The binder covered a mostly helical patch of a DUF3145 domain-containing protein from Propionibacteriaceae, where two tryptophans and a histidine lay among alanines and threonines, with an arginine on an adjoining loop. The binder was a nanobody, and both chains are numbered sequentially here, without any antibody numbering scheme. Every structure and every gain, loss or lack of change was estimated by computation, not measured.

Target sequence: MKQYAHQVSGMLYIHSAPTALRAHIEWAADAAVTLPMGLGWQRQPVDGSWRVETHWQGDAEGAAGLVSTLATWGRLRLEVTVDPSPCGTGHRWSVTPELGIFSADTNEIGDVVVDENRLRQAMVRARSQGEPLETEIADLLGEPWDVELEPFRACDPDLDVSWLGSQVG

Starting nanobody: QVQLVESGGGLVQAGGSLRLSCAASGSLSSFYLLGWYRQAPGKERELVAAIDTDLDTTYYADSVKGRFTISRDNAKNTVYLQMNSLKPEDTAVYYCAALSRRDSNFYWGQGTQVTVSS

Computed backbone of the complex, before any changes:
């Protein structure tokens, strides 16, 4: 039963999925959230796989559960967003096989928001582990995921991809 | 390397039953997903039934719900597809497939033919 205490919505972007996993993704998504229509898979020319994007409705717990399930398979490149609402901020997950899950709150225009504690911890890690602070900040902003995902995001020749990020994304 | 071997296919009259078996070369717990696919002549291969091993849940295509049952026997490293109330449109080559936890590769069996005569 798809009953939601606080209805939110967002987008599901599957950037790269093997042919065999398309039906599994549909099954997992339908179990976790409400999709307004069936998935319209398209060929992903970057790696010869499949892509789709669709709107979803549900709650944030369902979206997080879907991300967790799909990421566990280790085969997918995907992103899920939660639209901001009066009940809460927006959110973004990005997943690649190599990097796993990136998760961050977003503001009303979709920019990643980094809270004070995360920034303080990044400063501590940079000092204690000898990593450049710039690298720690890049990780908080999701830049490694943006780098891996950008070629897959820009497969539609009519799509303006500036909204997906800067020159890194 | 993972090997999957299907058996149990054959010729059956409409309304009849068949049970397909898929023997895996290793433990079924080594897979995220276990599934049966089918491919009729001139059509794309489609997922028929699957098990998510982490959630211990099953999935069925709408065309087979209520007629087919996927199950497994972990002691025998075997996945089954019980097919009841068979229809001519169920005629296809049925493939066992699995997604490995170790390498995240998707492995396929050789296929077994199911032919349902009217």

The patch comprised target residues A20 to A31 along one helical stretch, T69, T72 and W73 on another, and G74 and R75 in the loop. The nanobody met it with all three CDRs and with framework residues Y37, L47 and W108. Each variant was built on, and compared with, the best design up to that point, called the working design.

## Variant 1

Together, L33W, T58V, Y59Q and N105R were predicted to be highly unfavorable for binding. L33 in CDR1 had rested against target H24 and W73. In CDR2, Y59 had lain on target W27 and T58 had grazed it, while N105 in CDR3 had brushed target R75. The variant could not be placed reliably. Crowding by tryptophan, loss of an aromatic ring and repulsion between arginines were all plausible causes.

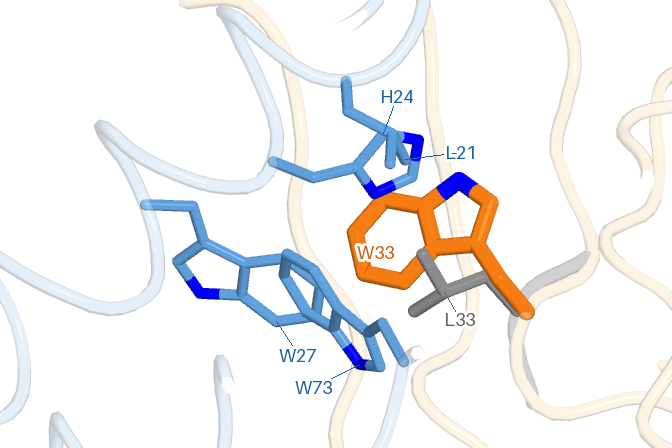
L33W overlaid on the earlier pose near target L21, H24, W27 and W73, with the old side chain gray, the new one orange and the target's residues blue. Here and below, any dashes link polar atoms that lie close in one sampled model; the text goes by what most predictions agree on, which may be fewer bonds.

## Variant 2

N105D improved predicted binding. Where asparagine had only brushed target R75, aspartate formed a salt bridge with it. The two side chains are nearly the same size, so the added negative charge was the likely reason. This became the working design.

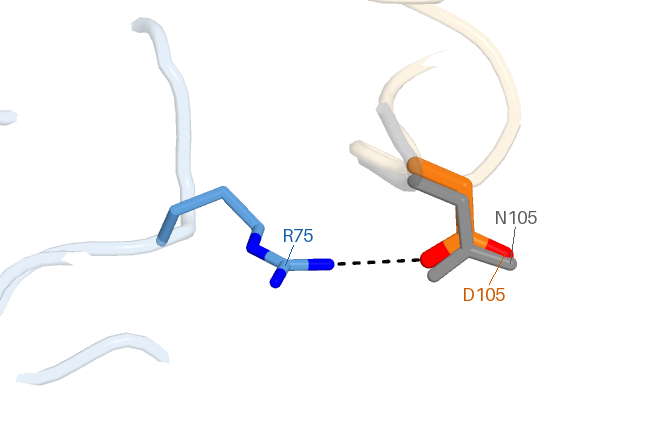
N105D beside target R75.

## Variant 3

Relative to the working design, Y32L, L33A, L55A and S104K made the modelled interaction much weaker. Y32 in CDR1 had contacted target T72 and W73 and hydrogen-bonded to the T72 backbone, and L55 in CDR2 had grazed target T69. S104 in CDR3 had nestled against target G74 and R75, hydrogen-bonding to the W73 backbone and, through its own backbone, to R75. No dependable binding mode emerged, perhaps because three side chains shrank, including L33, while a lysine arrived beside an arginine.

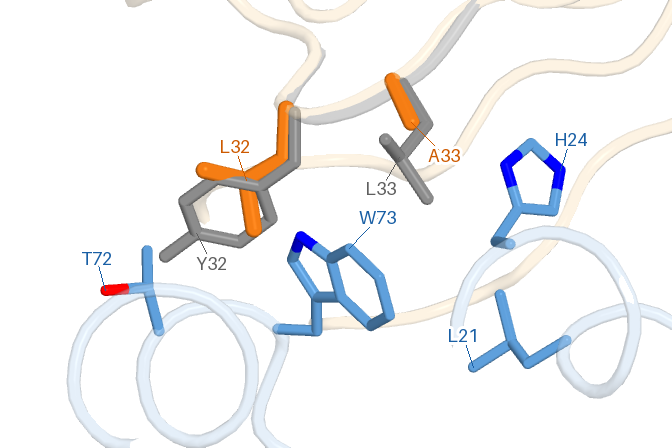
L33A and Y32L overlaid on the earlier pose near target L21, H24, T72 and W73.

## Variant 4

The model suggested that L33F, Y59Q, L99M and S104M severely hindered recognition of the target. L99 in CDR3, like L33, had leaned on target W73, so three mutations fell around that tryptophan while the fourth took the ring away from target W27. The resulting complex was too uncertain to read contacts from, and no single mutation could be blamed.

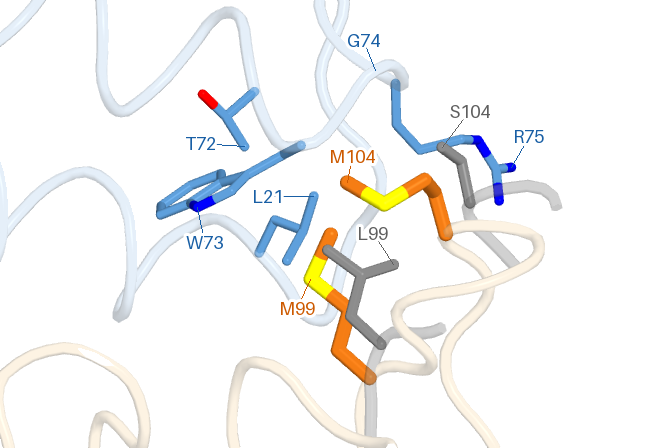
S104M and L99M near target L21, T72, W73, G74 and R75.

## Variant 5

Y32N, T57S and F106L strengthened the computed interface. N32 kept contact with target W73 but lost the tyrosine's hold on T72. S57 in CDR2 let go of target W27, and L106 in CDR3 only skimmed target A20 and R75, whereas phenylalanine had sat against A20 and L21. Meanwhile, binder L47 and A50 closed onto W27 as D52 left it. The mutated residues' own contacts did not explain the gain, though the smaller side chains may have let the nanobody settle differently. All three mutations were carried forward.

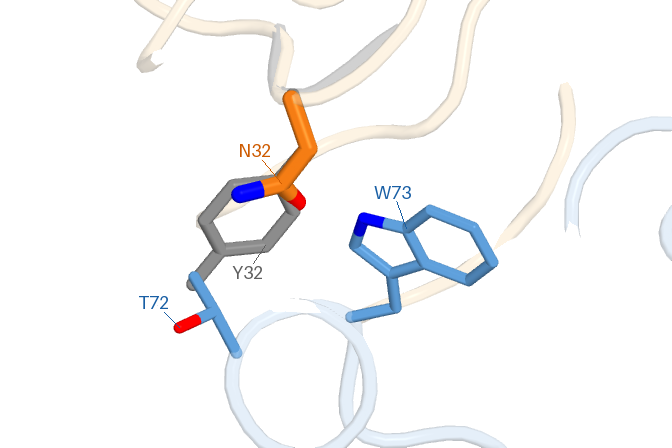
Y32N beside target T72 and W73.

## Variant 6

D52I was unfavorable for predicted binding. The CDR2 aspartate had only grazed target T69 and W73, whereas isoleucine sat against target A28 and W73, and binder Y59 gained contact with target A31. A hydrophobic side chain looked well suited to those neighbors, so the contacts left the loss unexplained. The working design kept D52.

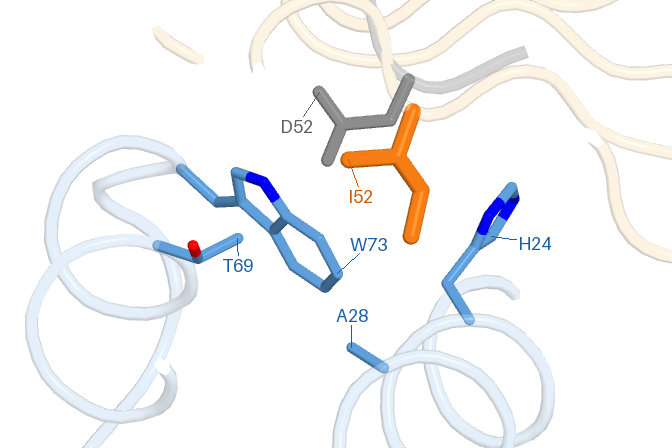
D52I among target H24, A28, T69 and W73.

## Variant 7

D52I, T53V and D56N greatly weakened predicted binding. I52 and Y59 made the same new contacts as in variant 6, and CDR2 positions 53 and 56 had no lasting contact with the target before or after. The larger loss may therefore have arisen within the loop, where threonine and aspartate can help hold a turn.

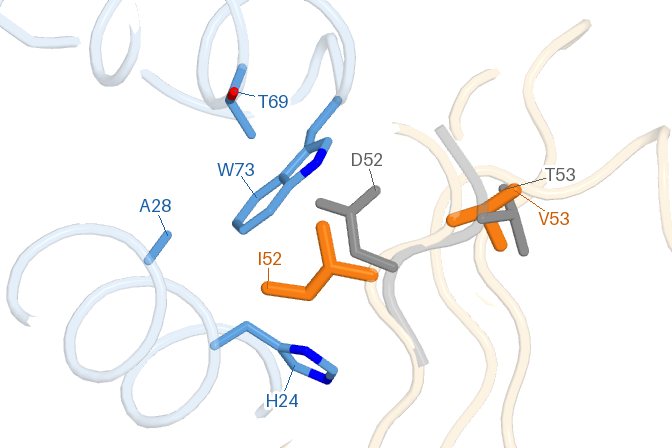
D52I and T53V near target H24, A28, T69 and W73.

## Variant 8

Relative to the working design, R102E made the modelled interaction neither appreciably stronger nor weaker. Neither side chain at this CDR3 position engaged the target consistently, which probably explained why a full charge reversal mattered so little. It was not adopted at this step.

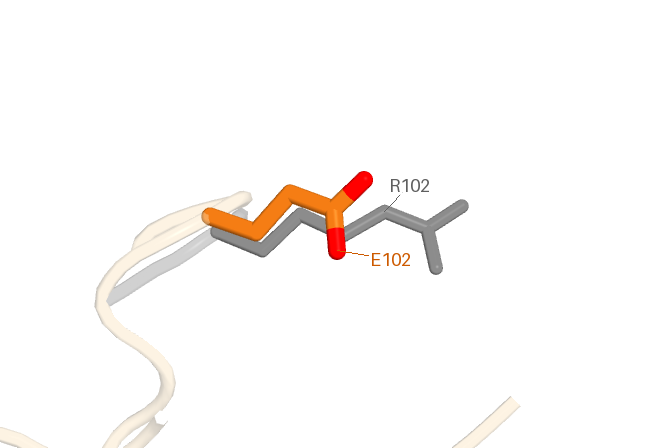
R102E, with no target residue close enough to be drawn.

## Variant 9

The model suggested that S29D, D52I, Y59F and R102E together enhanced recognition of the target. I52 again met target A28 and W73, and F59 kept target W27 while adding A31. In CDR2, D54 gained a hydrogen bond to target T72 and L55 settled against A28. Position 29 in CDR1 and position 102 remained without stable target contacts.

Since D52I alone had been unfavorable, its effect apparently depended on its company. Dropping the hydroxyl at 59 may have let CDR2 seat better on this nonpolar surface, but Y59F was not tested alone. The four mutations entered the working design.

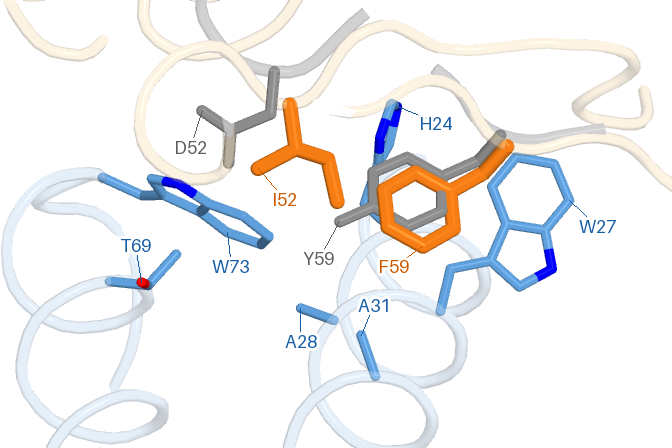
D52I and Y59F against target H24, W27, A28, A31, T69 and W73.

## Variant 10

D105F left the computed interface about as strong as before. By this stage D105 only brushed target R75, and phenylalanine did the same. The salt bridge of variant 2 had evidently faded as the design changed, leaving little to lose. D105 stayed.

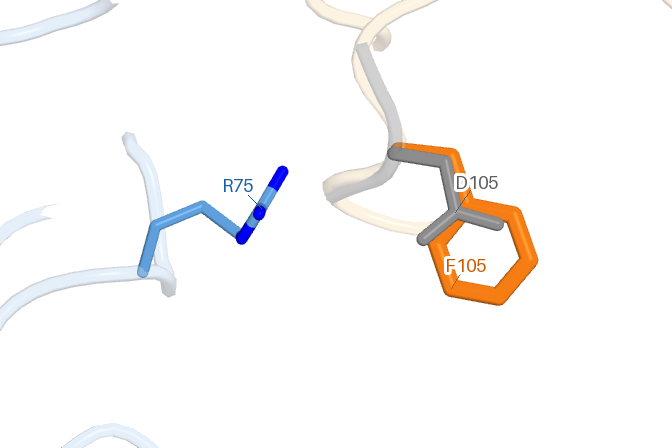
D105F beside target R75.

## Variant 11

L33P, D54L, F59R and L99F were predicted to be highly unfavorable for binding, and the nanobody had no trustworthy position on the target. Leucine could not make the side-chain hydrogen bond from D54 to target T72, and arginine brought charge to target W27 and A31. Both leucines against target W73 were also replaced, one by a proline that could distort the backbone. Any of these might have contributed.

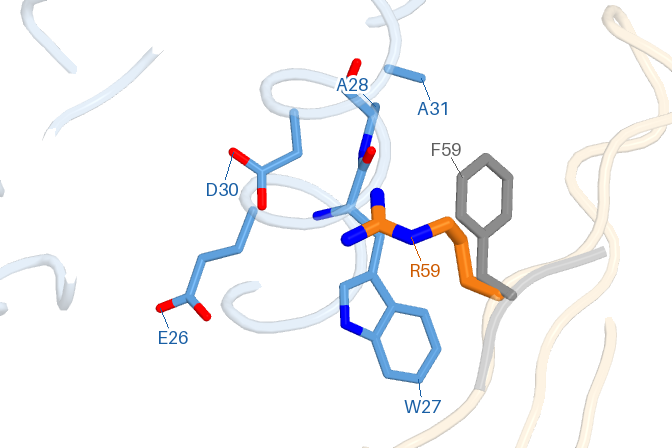
F59R overlaid on the earlier pose near target E26, W27, A28, D30 and A31.

## Variant 12

N32L, I52N and T53V weakened predicted binding. In the working design, N32 had acquired a hydrogen bond to the target T72 backbone, and leucine touched T72 and W73 without being able to supply it. N52 merely grazed target T69 and W73, giving up A28, while V53 stayed out of contact. The D54 hydrogen bond also vanished, as did the contacts of L55 with A28 and F59 with A31. CDR2 seemed to have loosened, and the variant was set aside.

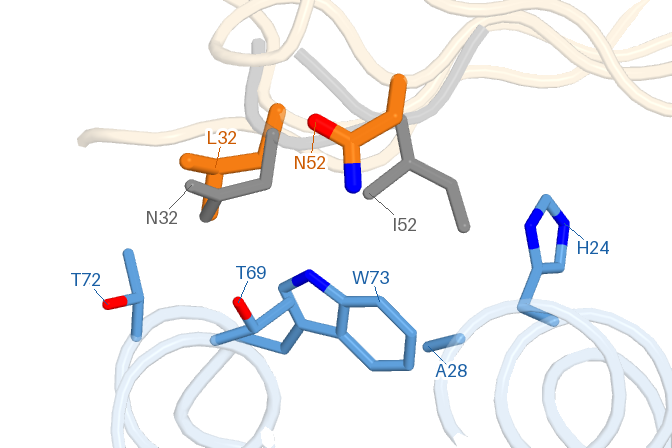
I52N and N32L near target H24, A28, T69, T72 and W73.

## Variant 13

Relative to the working design, L33V, F59M, L99I and L106F made the modelled interaction far weaker, with no reliable bound arrangement. All four positions stayed hydrophobic, which suggested that shape mattered too. Valine and isoleucine branch closer to the backbone than the leucines that had met target W73, and methionine offers target W27 no ring. L106F restored the original bulk near target A20.

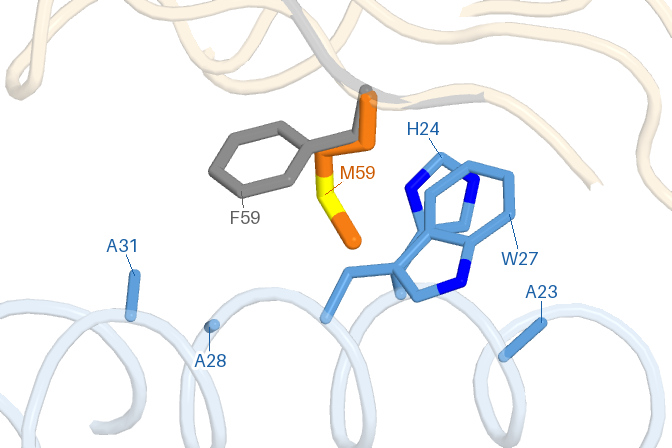
F59M overlaid on the earlier pose near target A23, H24, W27, A28 and A31.

## Variant 14

The model suggested that L55N, F59I and D105L badly hindered recognition of the target, and it found no convincing complex. Position 105 had already tolerated a hydrophobic residue, so suspicion fell on CDR2. There, a polar amide replaced the leucine against target A28 and T69, and isoleucine replaced the ring spanning target W27 and A31.

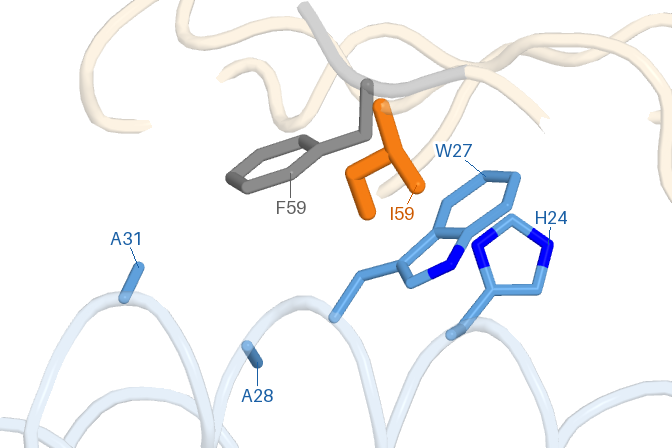
F59I overlaid on the earlier pose near target H24, W27, A28 and A31.

## Variant 15

F59Y, S104W and L106Q sharply weakened the computed interface, leaving the binding mode undetermined. Tyrosine at 59 had been compatible with earlier designs, and L106 had only skimmed target A20 and R75. The likeliest culprit, though not isolated, was the tryptophan placed where a small serine had fitted against target G74 and R75.

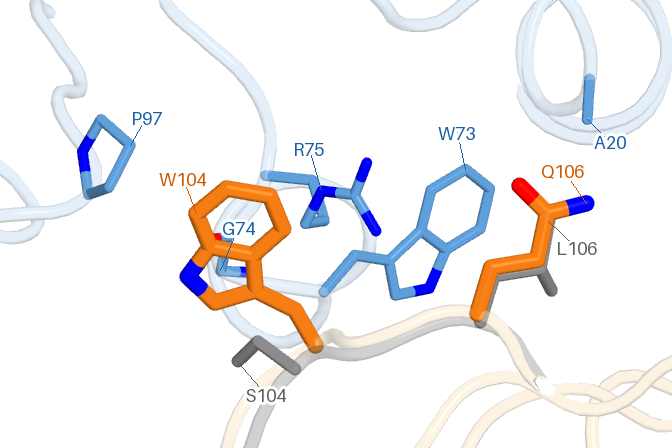
S104W and L106Q overlaid on the earlier pose near target A20, W73, G74, R75 and P97.

## Variant 16

N32L, I52F, D56N and F59Y were very unfavorable for predicted binding, and the nanobody's placement became uncertain. N32L again removed the amide that bonded to target T72, and phenylalanine may have been too large for the space I52 filled between target A28 and W73. The hydroxyl also returned beside target W27 and A31, while D56 had made no lasting contact.

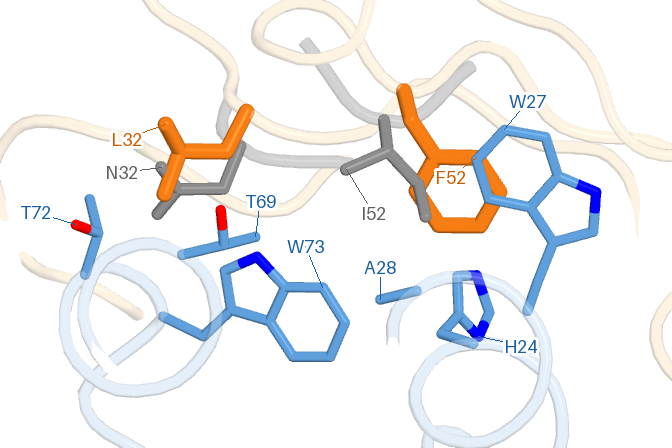
I52F and N32L near target H24, W27, A28, T69, T72 and W73.

## Variant 17

L33S, L55R, L99I and S104A greatly weakened predicted binding, with no credible arrangement to inspect. Serine and arginine put polar groups where leucines had covered target H24, W73, A28 and T69. L99I reshaped another contact with W73, and S104A removed a hydroxyl beside the target loop. Their separate effects could not be untangled.

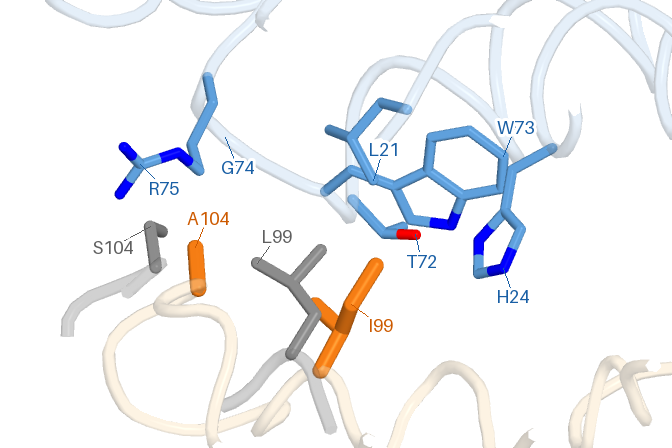
S104A and L99I near target L21, H24, T72, W73, G74 and R75.

## Variant 18

Relative to the working design, S104D alone made the modelled interaction far weaker, and the complex could no longer be placed with confidence. An acid near target R75 might have looked attractive, but serine had fitted closely against G74 and R75 and hydrogen-bonded to the W73 backbone. Aspartate is larger and cannot donate a side-chain hydrogen bond when charged. A need for a small donor would also fit the lysine, methionine, tryptophan and alanine variants.

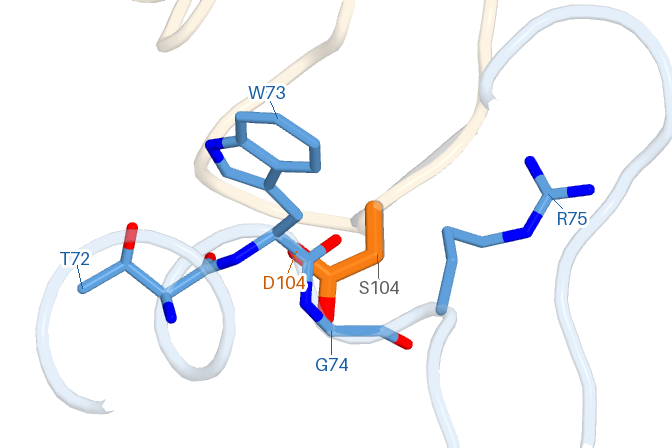
S104D overlaid on the earlier pose near target T72, W73, G74 and R75.

## What the target asked of a binder

The best design overall was variant 9, carrying S29D, Y32N, D52I, T57S, Y59F, R102E, N105D and F106L. It was predicted to bind far better than the starting nanobody, and its interface was modelled with confidence.

Final nanobody: QVQLVESGGGLVQAGGSLRLSCAASGSLDSFNLLGWYRQAPGKERELVAAIITDLDSTFYADSVKGRFTISRDNAKNTVYLQMNSLKPEDTAVYYCAALSREDSDLYWGQGTQVTVSS

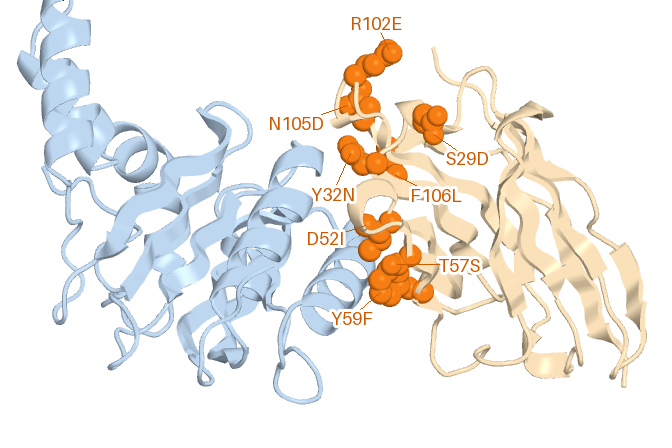
The final complex, with the target pale blue, the binder pale orange and the side chains that differ from the start shown as orange spheres.

The predictions favored hydrophobic cover for the target's two tryptophans. Binder L33, L99 and I52 surrounded target W73, with L33 also meeting H24, while L47, A50 and F59 lay against target W27. Leucine at 33 and 99 and an aromatic ring at 59 looked worth keeping, although they were only ever replaced alongside other mutations. I52 and L55 covered target A28, but isoleucine at 52 was favored only in combination. The framework, never mutated, held target A20 through Y37 and W108, and Y37 also hydrogen-bonded to H24.

Among polar contacts, the predictions most clearly favored serine at 104, against the target's W73 to R75 segment, with N32 and D54 hydrogen-bonding to target T72. An acid at 105 helped early but later proved dispensable, and the charge at 102 mattered little on its own. The predictions argued against adding bulk or charge at 104, reshaping the leucines at target W73, or making the nonpolar face of CDR2 more polar.